Researcher: What is the starting design, and how does it sit? The target is a short-chain dehydrogenase/reductase (SDR) from Aspergillus subgen. Circumdati, and the binder is a 93-residue minibinder.

Target: MSFPYKHFLLIGATSGIGKAMADRLIESGAKVTAVGRRQDRLDEFVRQHGEDKASAMNFDISKTEQAPQFARDVFAKYPDIDCVQRQHNLTSQETFKLDEFLNEVHVDFTSLVALAHAFLPYLKAKTEPVGFIL

Starting binder: SKKTFEEDTDVGKAKETAEQRGDELYVKGKAEIYLDEDNKKDKLEIKFDYYKNSKGKIEIKGTAKLFDPDGKEKAKRKAKSDEYPLIFFLQNN

The two are predicted to dock like this:
Amino acid sequence: MSFPYKHFLLIGATSGIGKAMADRLIESGAKVTAVGRRQDRLDEFVRQHGEDKASAMNFDISKTEQAPQFARDVFAKYPDIDCVQRQHNLTSQETFKLDEFLNEVHVDFTSLVALAHAFLPYLKAKTEPVGFIL
Amino acid sequence: SKKTFEEDTDVGKAKETAEQRGDELYVKGKAEIYLDEDNKKDKLEIKFDYYKNSKGKIEIKGTAKLFDPDGKEKAKRKAKSDEYPLIFFLQNN
Repeated sequence: MSFPYKHFLLIGATSGIGKAMADRLIESGAKVTAVGRRQDRLDEFVRQHGEDKASAMNFDISKTEQAPQFARDVFAKYPDIDCVQRQHNLTSQETFKLDEFLNEVHVDFTSLVALAHAFLPYLKAKTEPVGFIL
Repeated sequence: SKKTFEEDTDVGKAKETAEQRGDELYVKGKAEIYLDEDNKKDKLEIKFDYYKNSKGKIEIKGTAKLFDPDGKEKAKRKAKSDEYPLIFFLQNN
């Protein structure tokens, strides 16, 4: 572990790679707030790691107009978040159809733009080092 | 075959171009995130290059640049990945 961050917001944490990343961060001593659409997977994540290390917030990143309100809610509830990490799965092997792949990449990039715009002002206001991770 | 997706919004820009050459796939992407509603020079820029060879091996390279309000590059990070998402670290001053 080489990250100085104490509390990660991990967007996309209920997928395979995102779940594994959340598990590793907690094992390294960080607190993780997982973000995803599937409440059952979020509940299991919190149960697995305990409420002292894990928390969850339900959010659909495709709803880009809601990103500003989501950022306000996140930092109101977890003001100690000092790293926002977006799990992006461009290494997926499930499709080679160019149109489908490019559409997935585009949706990921437009949601990234909206989320980064909403979260970066809160992160920049902190006096500690902050992280924003793709 | 070559395809481009592009979107401009009040909060940023996203543009992606993908090209399939036989069994190989190339994708270039750029996202700009505005840090100030009234000053689009104050931004975070993320670029990536994605390459998948004919054997299915994937290589991703990325760059993140943070600009100041005058449009000058304040910070830059590069990353390369063949198994995990790119990691960019930003530091506040």

Modeller: Every structure and outcome here is predicted, and none rests on a binding measurement. The binder lays its strands across a largely hydrophobic helical surface, including target L98, F101, L102, V105, F109 and V113. Binder K3 forms a salt bridge with target D99, binder E7 and E16 hydrogen-bond to target H106, and the binder's tail meets the target's C-terminus.

Researcher: What do the binder mutations S1G, E6D and E16I do?

Modeller: S1 and E6 graze target L98 and H106 respectively, while E16 bonds to H106 and rests on target F109. Computed binding goes down. The variant has no reliable pose, so losing that hydrogen bond is only a possible cause.

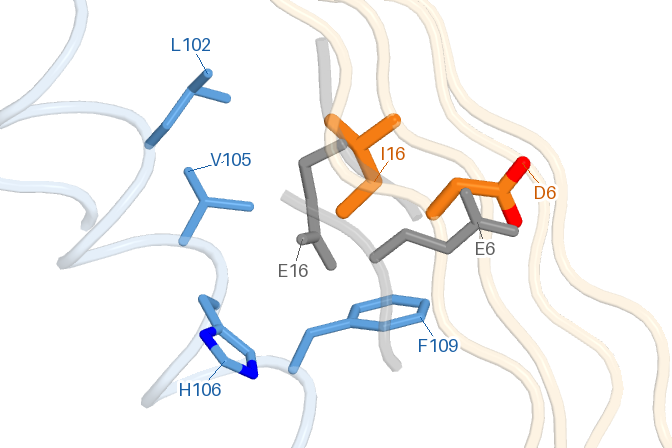
E16I and E6D near target H106 and F109, with old side chains gray, new ones orange and target residues blue. Only one of the repeated predictions is pictured each time, with dashes for its possible hydrogen bonds; the text counts only contacts that most of the models share.

Researcher: And K3M with Y34N?

Modeller: K3 touches target L98 and pairs with D99; Y34 bonds through its backbone to target H117. Predicted binding is reduced, again with an uncertain pose. Methionine cannot form the salt bridge, which may contribute.

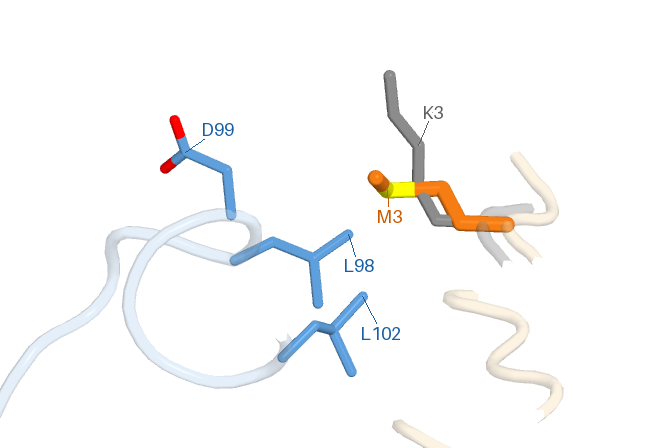
K3M beside target L98, D99 and L102.

Researcher: How about G29A and I58L?

Modeller: G29 hardly reaches target F109, and I58 lies against target T91. Computed binding goes up sharply, making this variant the incumbent. A29 now meets F109, and L58 sits on target L90 and F101. Both plausibly bury more hydrophobic surface, though their shares cannot be separated.

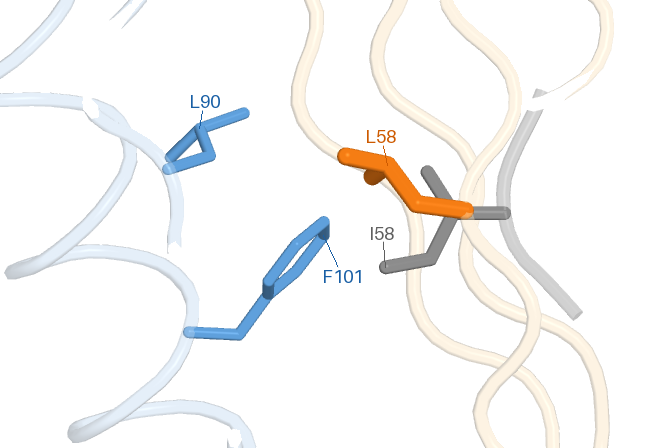
I58L with target L90 and F101, the old binder overlaid on the new pose.

Researcher: What happens with Q20N and L86H?

Modeller: In the incumbent, Q20 rests on target L98 and L86 brushes target L134. Predicted binding is essentially unchanged, so neither is kept. The shorter N20 loosens its contact while H86 settles on target I133, perhaps an even trade.

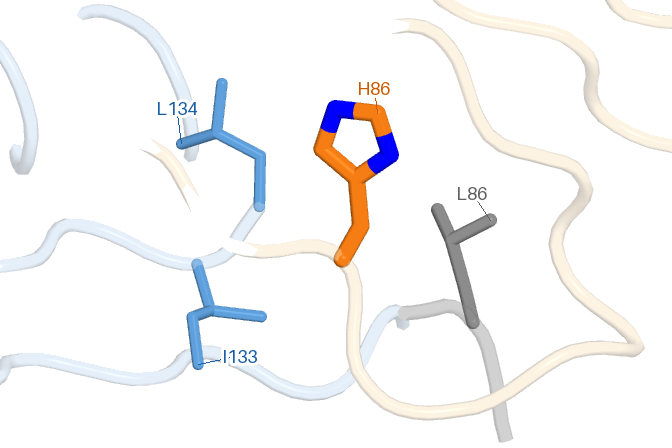
L86H by target I133 and L134, the old binder overlaid on the new pose.

Researcher: What about E19I, K55E and L90F?

Modeller: E19 and K55 skim target L98 and F96 respectively, and binder L90 lies on target F132. Computed binding holds about level, and the incumbent stays. All three replacements make only glancing contacts, F90 with target V130, which suggests peripheral positions.

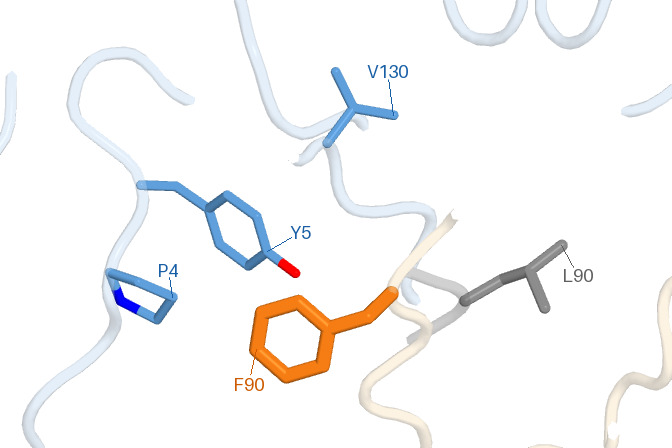
L90F near target P4, Y5 and V130, the old binder overlaid on the new pose.

Researcher: And V11F with L90Y?

Modeller: V11 touches target H117, and binder L90 is still on target F132. Predicted binding is improved, and both mutations are carried forward. F11 spreads across target T64, P68, A114 and H117, whereas Y90 only grazes target V130. The broad ring at 11 is the likelier contributor, but it is not isolated.

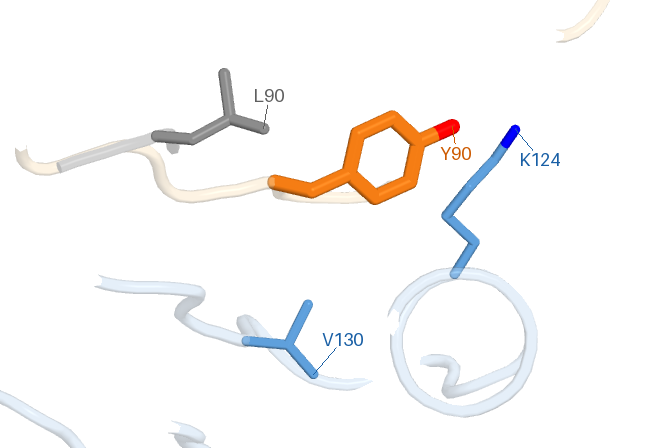
L90Y near target K124 and V130, the old binder overlaid on the new pose.

Researcher: What comes of E7I, E19K and V27Q?

Modeller: E7 lightly touches target H106 and T110, and E19 target L98. V27 nestles among target F101, L102 and V105. Computed binding goes down steeply. I7 has no stable contact and K19 stays marginal. Q27 keeps valine's neighbours but puts a polar amide among hydrocarbon groups, a likely cost.

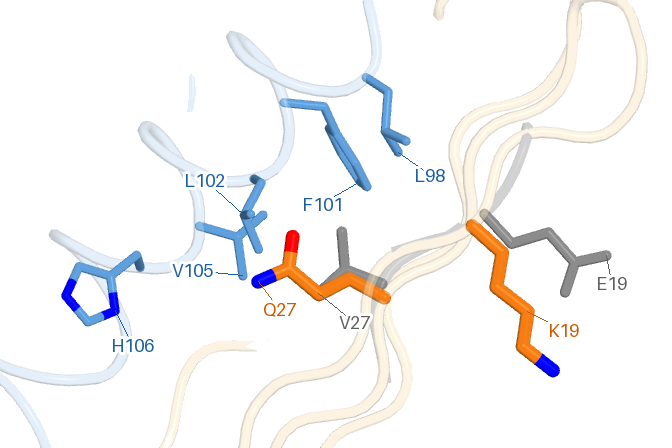
V27Q and E19K with target L98, F101, L102 and V105.

Researcher: How do A18T and Y90R fare?

Modeller: A18 fits against target L98 and L102, and Y90 skims target V130. Predicted binding is greatly reduced. T18 keeps only L102, and binder V27 loses target F101 and L102, while R90 brushes the target's K126 to V130 loop. The branched, polar threonine may disturb a close fit.

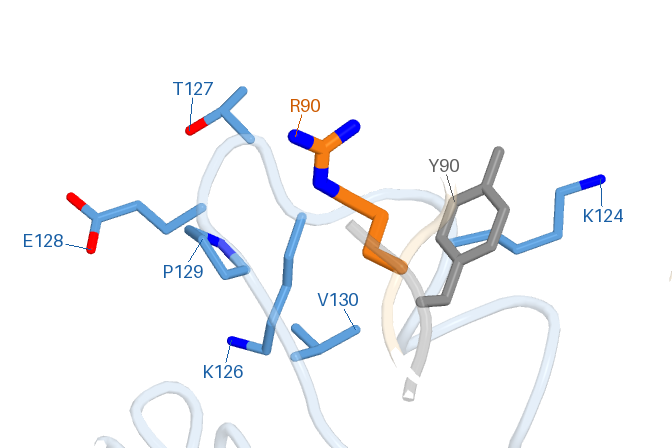
Y90R beside target K124 and the K126 to V130 loop.

Researcher: And A31D with L86I?

Modeller: A31 sits on target F109, and L86 shares a backbone hydrogen bond with target L134. Here computed binding goes down a long way. D31 presses a charge against target F109 and V113, probably giving up water without gaining a partner. I86 also loses the backbone bond.

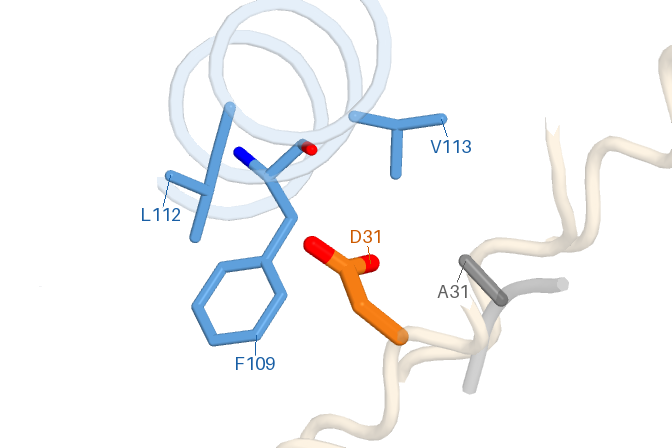
A31D against target F109, L112 and V113.

Researcher: What do D10N and Y50V do?

Modeller: D10 just reaches target H117, while Y50 covers target L90, F101 and V105. Predicted binding is much reduced. N10 makes no lasting contact, and V50 retains only F101. Valine seems too small to span that patch.

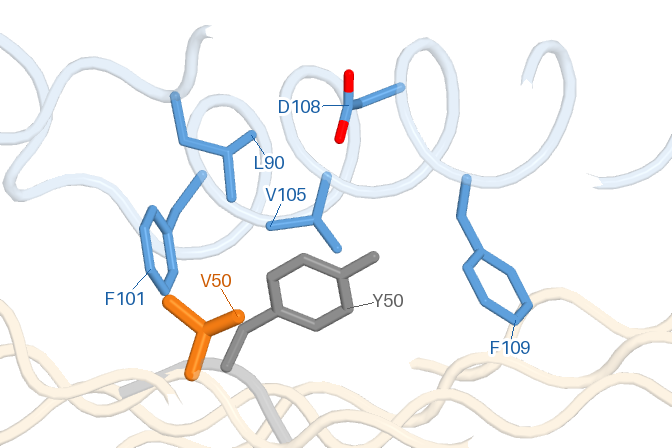
Y50V with target L90, F101, V105, D108 and F109.

Researcher: What about F11V, L44V and Y50F?

Modeller: F11 spans target T64, P68, A114 and H117, L44 meets target L120, and Y50 covers the patch just described. Computed binding goes down. V44 and F50 keep those partners, but V11 retains only H117. That fits the ring at 11 being useful, though the lost hydroxyl at 50 or shorter side chain at 44 could matter too.

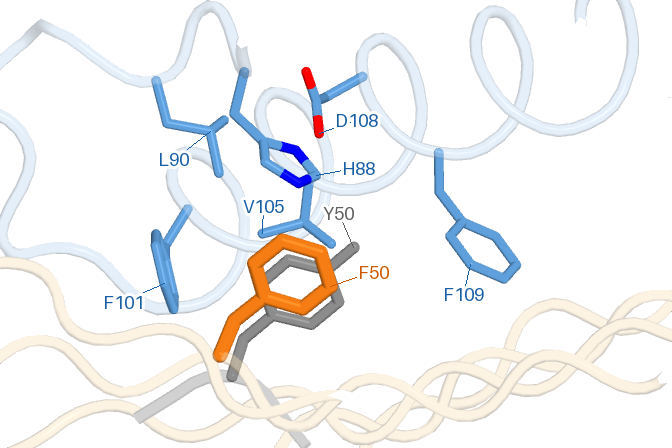
Y50F among target H88, L90, F101, V105 and D108.

Researcher: How about Q20I and D42R?

Modeller: Q20 lies on target L98, and D42 forms a salt bridge with target K124. The pair leaves predicted binding heavily reduced. I20 still meets L98, but R42 places a positive charge near K124. Turning attraction into repulsion is the most natural explanation.

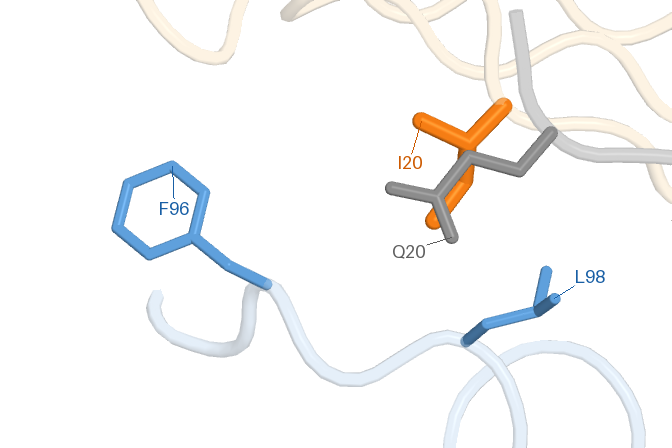
Q20I beside target F96 and L98.

Researcher: And L25I with A29V?

Modeller: L25 rests on target L98 and F101, and A29 on target F109. Predicted binding is reduced. Both replacements keep those contacts, and I25 adds target F96, yet binder V27 loses target L102 and V105. Branching near the backbone may prop the strand away from the helix.

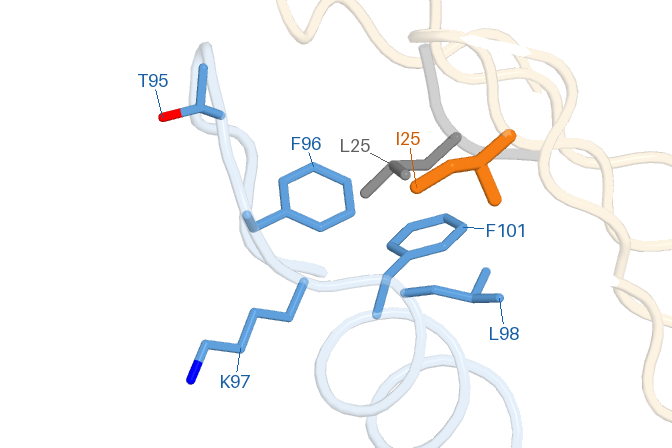
L25I near target F96, L98 and F101.

Researcher: What happens with L25Y and G56Q?

Modeller: L25 has those same partners, and G56 skims target S92 and Q93. Computed binding hardly moves, so the incumbent stands. Y25 hydrogen-bonds to the backbone of target T95 and F96, and Q56 to that of T95. Bonds to an exposed loop may merely replace bonds to water.

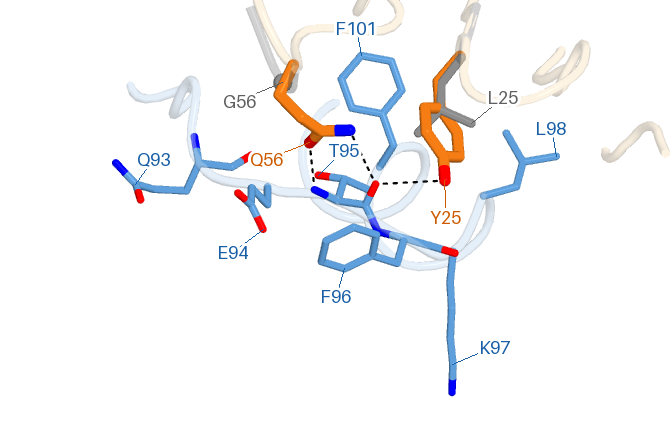
L25Y and G56Q along target Q93 to L98 and F101.

Researcher: What about S1Y and F89I?

Modeller: S1 grazes target L98, and F89 loosely touches target Y5 and V130 to F132. Computed binding goes down. Y1 now lies on L98, and I89 loses Y5. These small local changes explain little, though binder Y34 and L35 also lose target H117 and P121 respectively.

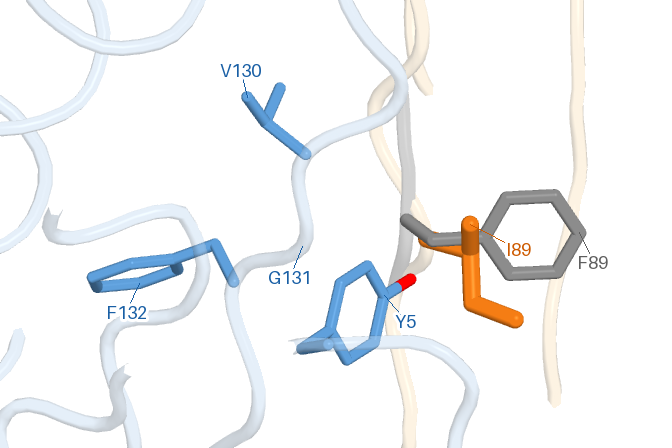
F89I near target Y5, V130, G131 and F132.

Researcher: And E19R with F67M?

Modeller: E19 and F67 only brush target L98 and K124 respectively. Predicted binding is reduced. R19 remains marginal and M67 has no steady contact. The same Y34 and L35 contacts disappear, but the cause is unclear.

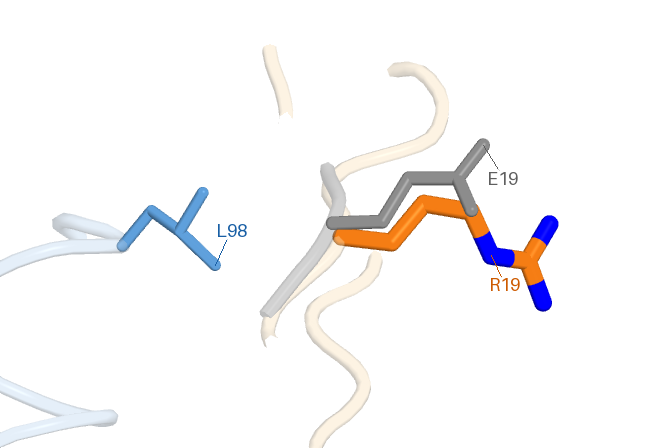
E19R beside target L98.

Researcher: How do K52L and I60L fare?

Modeller: K52 lies against target F101, and I60 against target H88. Computed binding goes down markedly. L52 keeps F101, while L60 loses its hold on the target. Isoleucine's shape may matter there, although removing lysine's charge could contribute.

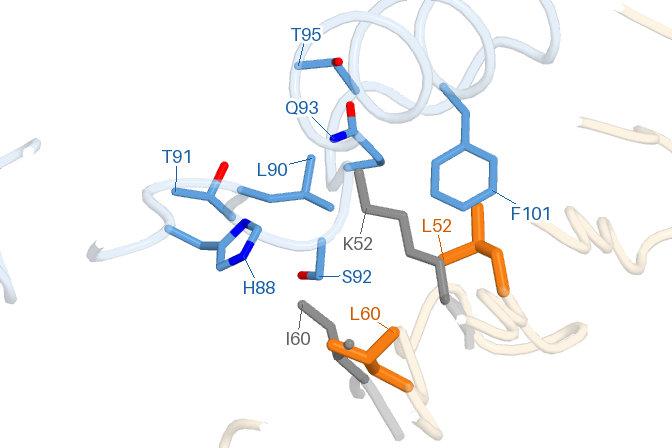
K52L and I60L near target H88, L90 and F101.

Researcher: What do F5I, A14I and I33V do?

Modeller: F5 touches target L102 and H106, A14 scarcely reaches target F109, and I33 meets target V113, A116 and H117. Predicted binding is improved, and this becomes the incumbent. I5 and V33 keep their partners, while I14 reaches target F109, T110 and V113. Binder E7 also regains its bond to H106. Filling space at 14 is a plausible reason, though the three mutations are not separated.

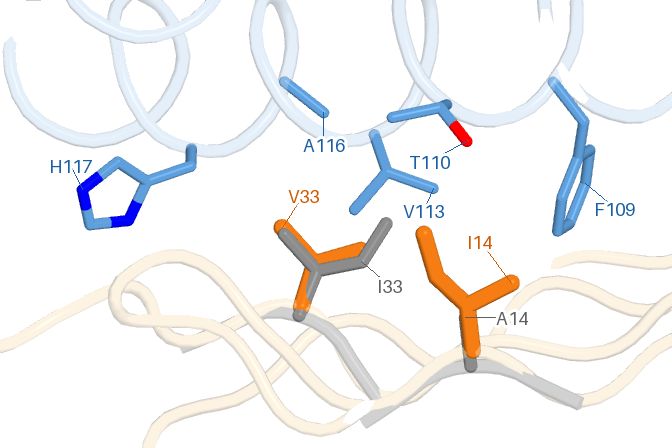
I33V and A14I with target F109, T110, V113, A116 and H117.

Researcher: Which design is best overall?

Modeller: That variant, with predicted binding greatly improved over the start and a confidently modelled interface. It carries F5I, V11F, A14I, G29A, I33V, I58L and L90Y.

Final binder: SKKTIEEDTDFGKIKETAEQRGDELYVKAKAEVYLDEDNKKDKLEIKFDYYKNSKGKLEIKGTAKLFDPDGKEKAKRKAKSDEYPLIFFYQNN

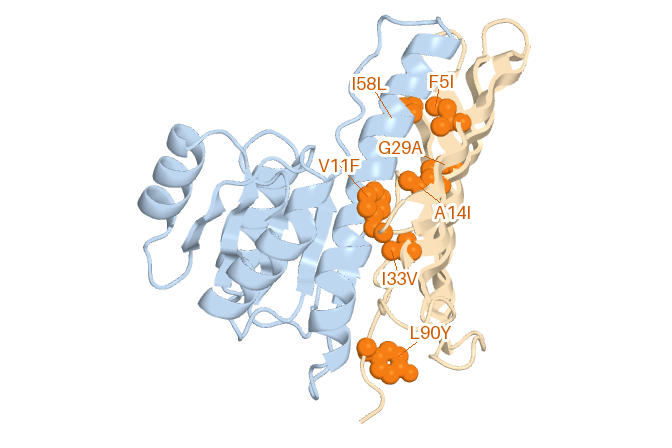
The final complex, target pale blue and binder pale orange, with side chains that differ from the start as orange spheres.

Researcher: So what does this target want from a binder?

Modeller: The predictions favor fitted hydrophobic cover of the target's helical surface from L98 to L120, with the caveat that every mutation comes in company. On the binder, that means alanine at 18, 29 and 31, valine at 27, and larger side chains where there is room: F11, I14, Y50 and L58, with I60 on target H88. Around this, they favor binder K3 opposite target D99, D42 opposite target K124, and E7 and E16 bonding to target H106.

They disfavor polar or charged groups at binder 27 and 31, branching at 18 and 29, small residues at 11 and 50, and a positive charge facing target K124. Extra hydrogen bonds to the target loop around T95 bring no evident predicted gain.